Designing an antibody Fv against the BRCT domain of Rhodococcus jostii DNA ligase

A surface that mixes acidic, basic and nonpolar side chains poses a chemical problem: a binder has to cover the greasy parts without stripping water from charges it cannot pair. The site on the BRCT domain of DNA ligase from Rhodococcus jostii was such a surface, built mostly from helices and loops. All structures here were computed, and each change in binding is a prediction rather than a measurement.

Target sequence: SIPRNLEGLSIVVTGSLETFSRDQAKEAILIRGGKAAGSVSKKTAFVVVGESPGSKHDKAVELGVPVLDEDGFRRLLEGGPDAVAESGV

Starting Fv: VH: EVQLVQSGAEVKKPGESLKISCKGSGYKLTAYYTGWVRQMPGKGLEWMGIIDPLFDFTRYSPSFQGQVTISADKSITTAYLQWSSLKASDTAMYYCARGIPLDERALAYWGQGTLVTVSS VL: DIVMTQTPLSSPVTLGQPASISCRSSQSLLKVFGINYLSWLQQRPGQPPRLLIYKASRRFSGVPDRFSGSGAGTDFTLKISRVEAEDVGVYYCMQYAHLPYTFGGGTKVEIK

Numbering is sequential along each chain and follows no antibody scheme. Binder residues are marked VH or VL, and unmarked residues belong to the target. In each round a script edited the parent, meaning the best design so far.

Round 1 combined VH p.Ala31Gln with VH p.Arg105Tyr and gave a far poorer predicted binder than the parent. In CDR-H3, VH Arg105 had formed salt bridges with Glu70 and Asp71 and a hydrogen bond to Thr19. In CDR-H1, VH Ala31 had rested against Glu78, with a backbone hydrogen bond to Arg74. The variant could not be placed reliably on the target, so lost charge pairing and crowding by glutamine were only possible explanations.

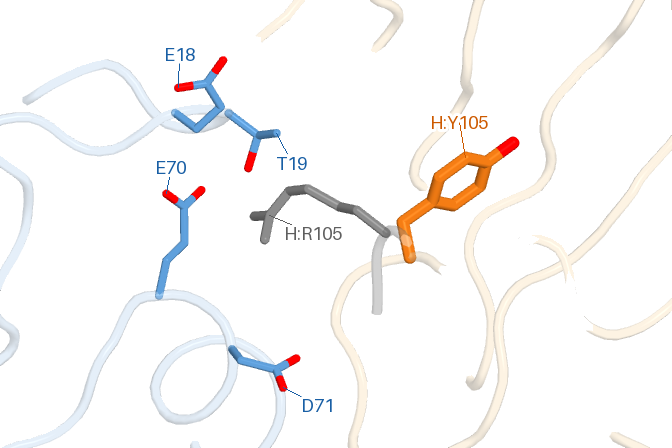
VH p.Arg105Tyr near Glu18, Thr19, Glu70 and Asp71, with the old side chain in gray, the new one in orange and target residues in blue. Throughout, dashed lines are the polar contacts of just the one model drawn; the text counts only contacts that most of the models share.

Round 2 made VL p.Ile35Lys, which left predicted affinity about level and was not kept. This CDR-L1 isoleucine had only grazed Asp69, and the lysine found no lasting partner. A positive charge merely in the neighbourhood of a carboxylate seemed to add little.

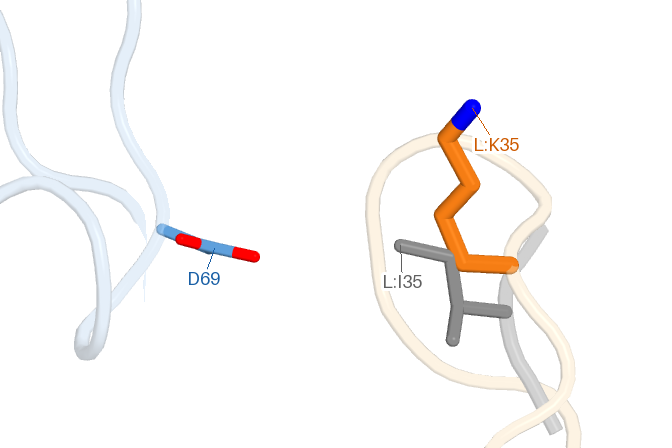
VL p.Ile35Lys shown with target Asp69.

In round 3, VL p.Lys31Tyr and VL p.Phe33Tyr together were expected to reduce affinity sharply. Both sat in CDR-L1, where VL Lys31 had paired with Glu18 and touched Glu51, and VL Phe33 had covered Val49, Val67, Leu68 and Asp69. No dependable model of the complex emerged. Either losing the salt bridge or pushing a hydroxyl into a largely nonpolar patch could have been costly.

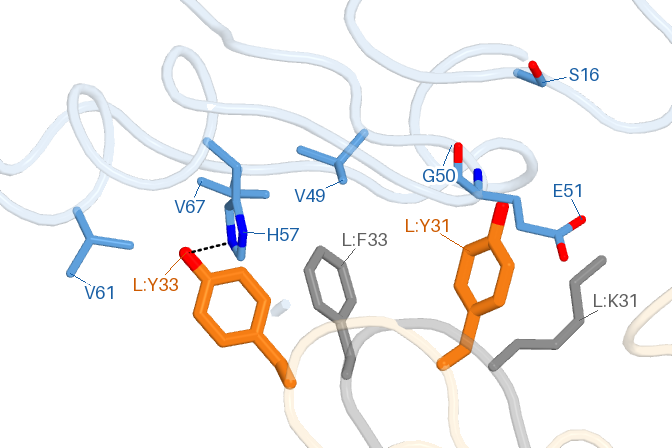
VL p.Phe33Tyr and VL p.Lys31Tyr with target residues including Val49, Glu51, His57 and Val67.

Round 4 paired VH p.Ala31Ser with VH p.Tyr33Asp, and the result was a much poorer predicted binder. VH Tyr33, in CDR-H1, had lain against Arg74 and hydrogen bonded to Thr19. The variant's binding geometry was too uncertain to read. Aspartate would offer less packing surface and bring negative charge to an acid-rich site, but its effect could not be separated from that of the serine.

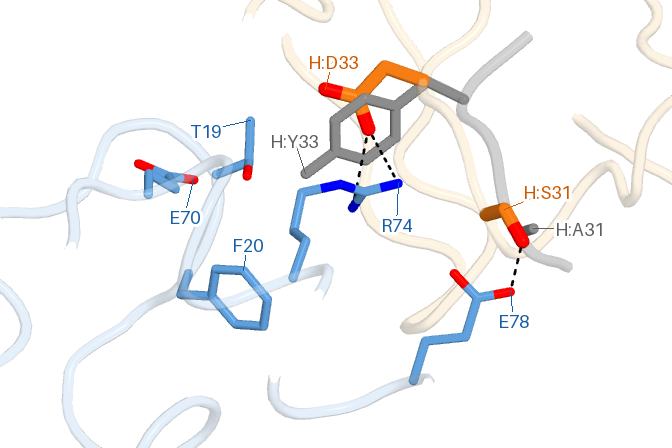
VH p.Tyr33Asp and VH p.Ala31Ser with target Thr19, Phe20, Glu70, Arg74 and Glu78.

The edits of round 5, VL p.Phe33Trp and VL p.Leu99Val, were expected to reduce affinity. Tryptophan kept Val49 and Asp69 and reached Gly50, but gave up Val67 and Leu68, perhaps because the larger ring could not settle in the same place. In CDR-L3, valine still touched Glu18 but lacked the backbone hydrogen bond seen with leucine. VL Lys31 also switched its salt bridge from Glu18 to Glu51, and VH Arg59 lost its hydrogen bond to the Thr19 backbone.

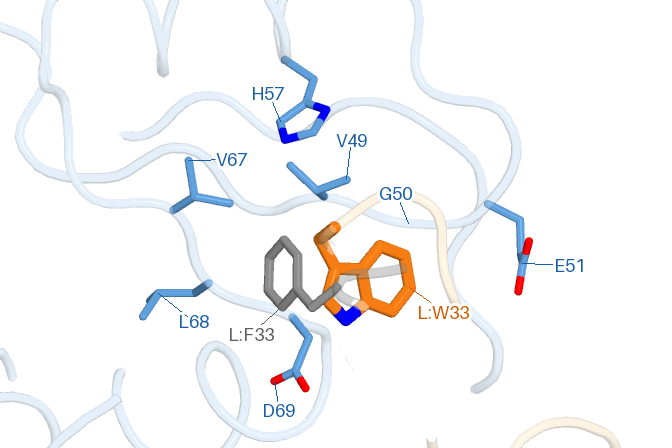
VL p.Phe33Trp among target Val49, Gly50, Val67, Leu68 and Asp69.

Round 6 tried VH p.Tyr33Lys alone, with no appreciable change in predicted binding. Lysine only brushed Thr19 and Arg74, and VH Phe55 lost touch with Ala28 and Arg32, but VH Glu104 gained a salt bridge with Arg74 that may have compensated. The tyrosine thus appeared dispensable. The starting design remained the parent.

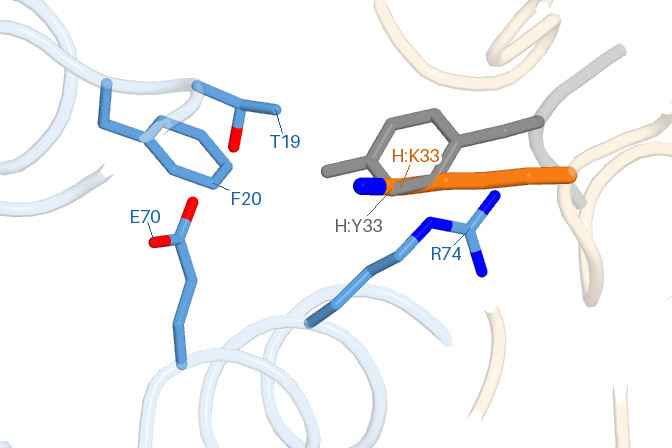
VH p.Tyr33Lys beside target Thr19, Phe20, Glu70 and Arg74.

Round 7 brought in VH p.Leu29Phe and VL p.Tyr37Arg, producing a better predicted binder that became the parent. In CDR-L1, VL Tyr37 had scarcely reached Asp69, whereas the long, positively charged arginine formed a salt bridge with it. VH position 29, in CDR-H1, had no persistent target contact before or after. Elsewhere, VH Arg59 gained a hydrogen bond to the Glu18 backbone, and VL Lys31 traded Glu18 for Glu51 as its ionic partner. The bridge to Asp69 was the most visible explanation, although neither edit was tested alone.

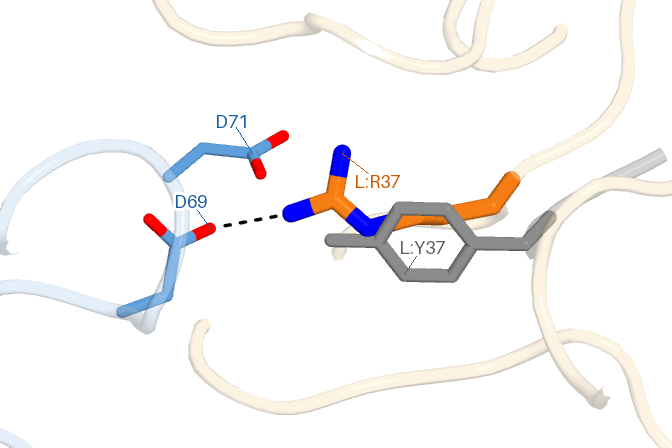
VL p.Tyr37Arg with target Asp69 and Asp71.

In round 8, VL p.Val32Glu and the reversion VL p.Arg37Tyr made a poorer predicted binder. Glutamate retained the valine's contact with Val49 and added Pro53, while tyrosine replaced the salt bridge to Asp69 with a hydrogen bond. Together they made CDR-L1 more negative, which plausibly suited it less to a surface bearing Glu51 and Asp69.

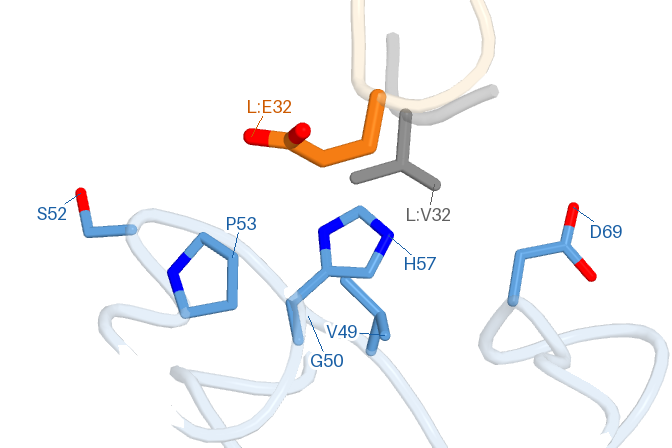
VL p.Val32Glu near target Val49, Gly50, Pro53 and Asp69.

Round 9 coupled the same reversion, VL p.Arg37Tyr, with VH p.Thr58Ile, and expected affinity hardly moved, so the parent stood. Tyrosine again hydrogen bonded to Asp69, and neither residue at VH position 58, in CDR-H2, held on to the target. The contacts did not explain why giving up the salt bridge was tolerated. This weakened the case for arginine as the sole cause of the gain in round 7, and suggested that glutamate was the larger burden in round 8.

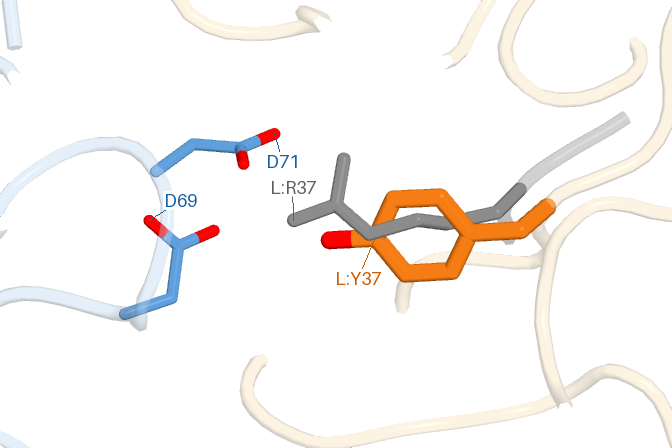
VL p.Arg37Tyr with target Asp69 and Asp71.

The single edit of round 10, VH p.Asp52Trp, was expected to reduce affinity greatly. VH Asp52, in CDR-H2, had formed a salt bridge with Arg74, a helical residue also engaged by CDR-H1. With tryptophan there, no convincing bound arrangement was found. The bulky neutral ring probably deprived Arg74 of its countercharge and may also have crowded it.

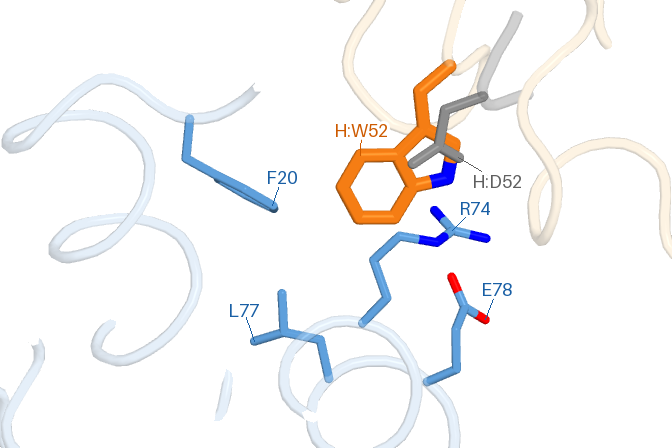
VH p.Asp52Trp with target Phe20, Arg74, Leu77 and Glu78.

Round 11 joined VH p.Asp52Gly to VH p.Leu102Tyr and yielded a far poorer predicted binder. Glycine offered Arg74 nothing, and VH Ala31 lost its backbone hydrogen bond to that residue. New bonds to Arg74 from VH Tyr33 and VH Glu104 evidently did not rescue the design. In CDR-H3, the tyrosine kept the leucine's contacts with Arg75 and Ser87 but exchanged Val89 for Gly88. That edit may have contributed, but setbacks with both a large and a tiny replacement for VH Asp52 pointed to the missing carboxylate.

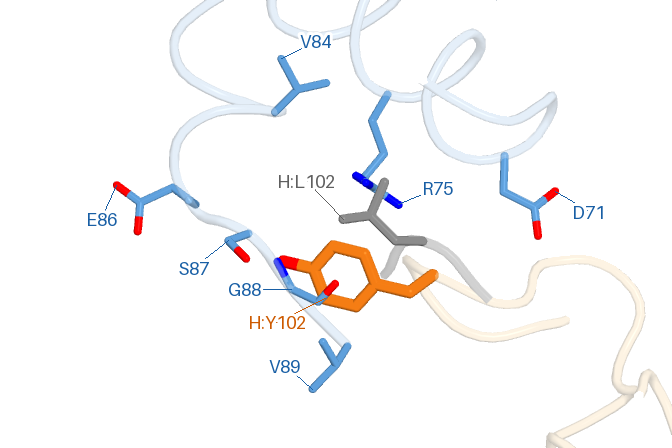
VH p.Leu102Tyr near target Arg75, Ser87, Gly88 and Val89.

Round 12 made VL p.Phe33Leu, which was expected to enhance affinity and was carried forward. In the parent, phenylalanine had lain on Val67, Leu68 and Asp69. Leucine touched Val49 in place of Val67, and the adjacent VL Val32 gained contact with Glu51, although VH Arg59 let go of the Glu18 backbone. A smaller, more flexible hydrophobic side chain seemed to fit this patch better, consistent with the poorer predictions for the pairs that put tyrosine or tryptophan here.

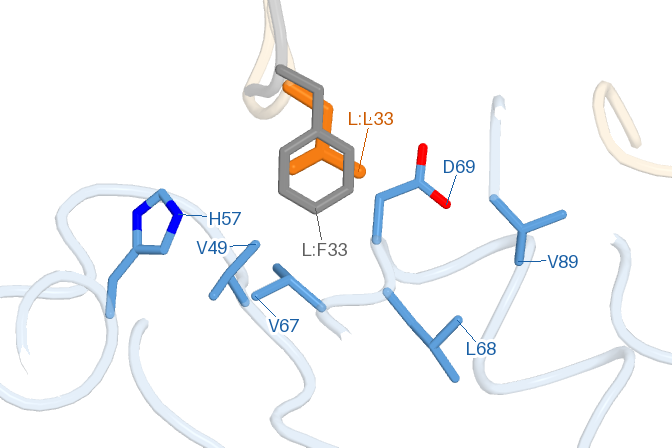
VL p.Phe33Leu among target Val49, Val67, Leu68 and Asp69.

With VL p.Val32Arg, round 13 gave a poorer predicted binder. Valine had nestled against Val49 and Glu51. Arginine left both, instead touching Pro53 and hydrogen bonding to the Gly50 backbone, while VL Tyr101 came away from Glu18. Since designs with either charge at this position had fallen behind, compact nonpolar packing appeared to matter more here than electrostatics.

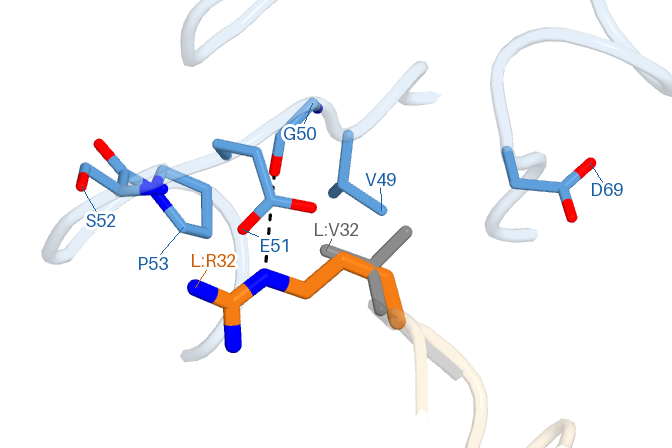
VL p.Val32Arg beside target Val49, Gly50, Glu51 and Pro53.

In round 14, VH p.Tyr33His with VH p.Phe55Asn was expected to reduce affinity by a wide margin. Histidine stayed against Arg74 as tyrosine had. In CDR-H2, however, VH Phe55 had been seated on Phe20, Arg32 and Leu77, and asparagine exchanged all of this for a hydrogen bond to the Thr19 backbone. VH Leu54 also lost Glu78, and VH Phe57 lost Phe20 and Gln24. Weakened hydrophobic packing along this loop was the likelier cause, though the histidine could not be excluded.

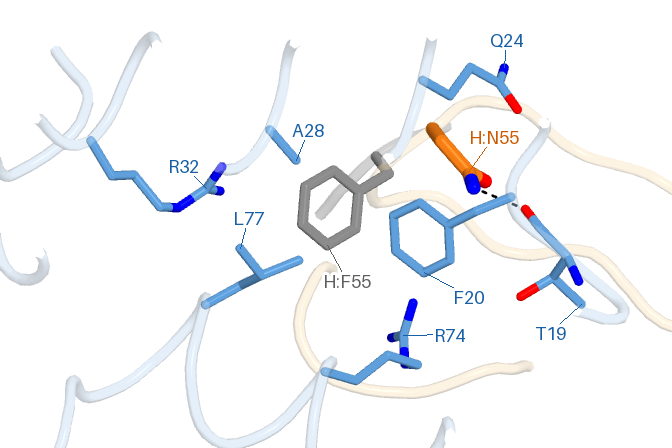
VH p.Phe55Asn with target residues including Thr19, Phe20, Arg32 and Leu77.

Round 15 combined VH p.Tyr33Leu with VH p.Glu104Thr, giving a better predicted binder, and both edits were kept. Leucine preserved the packing against Arg74. In CDR-H3, threonine surrendered the glutamate's salt bridge with Arg75, but retained the packing and backbone hydrogen bond with Asp71 and added a side-chain hydrogen bond to it. A hydroxyl donor may suit that acidic neighbour better than another carboxylate, though the share due to each edit was unknown. The gain came even as VH Phe57 lost Phe20 and Gln24, and VL Leu99 lost its backbone hydrogen bond to Glu18.

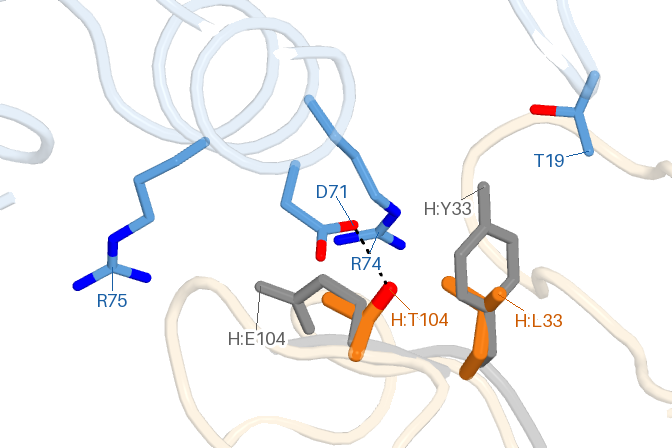
VH p.Glu104Thr and VH p.Tyr33Leu with target Thr19, Asp71, Arg74 and Arg75.

The design from round 15 was the best overall and a far better predicted binder than the start, with a confidently modelled interface. It carried VH p.Leu29Phe, VH p.Tyr33Leu, VH p.Glu104Thr, VL p.Phe33Leu and VL p.Tyr37Arg.

Final Fv: VH: EVQLVQSGAEVKKPGESLKISCKGSGYKFTAYLTGWVRQMPGKGLEWMGIIDPLFDFTRYSPSFQGQVTISADKSITTAYLQWSSLKASDTAMYYCARGIPLDTRALAYWGQGTLVTVSS VL: DIVMTQTPLSSPVTLGQPASISCRSSQSLLKVLGINRLSWLQQRPGQPPRLLIYKASRRFSGVPDRFSGSGAGTDFTLKISRVEAEDVGVYYCMQYAHLPYTFGGGTKVEIK

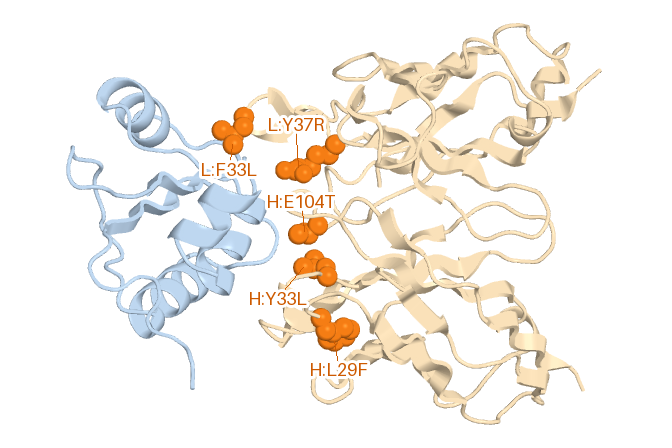
The whole final complex, with the target in pale blue, the binder in pale orange and side chains that differ from the start as orange spheres.

On the VH side, the predictions favored a binder built around target Arg74, with a carboxylate at VH 52, backbone hydrogen bonds from VH 30 and 31, and a packing side chain such as leucine at VH 33. They also favored a large hydrophobic residue at VH 55 against Phe20 and Leu77, a small neutral donor at VH 104 facing Asp71, and arginine at VH 105, which ended up paired with Glu18. On the VL side, they favored modest aliphatic residues at VL 32 and 33 over Val49, flanked by positive charges at VL 31 for Glu51 and, less certainly, at VL 37 for Asp69 and Asp71. Many of these preferences rested on paired edits, with the most direct evidence at VH 52, VL 32 and VL 33. The changes to avoid, by these predictions, were removing the acid at VH 52, putting a charge at VL 32, enlarging VL 33, and trading the hydrophobic packing of VH 55 for a small polar group.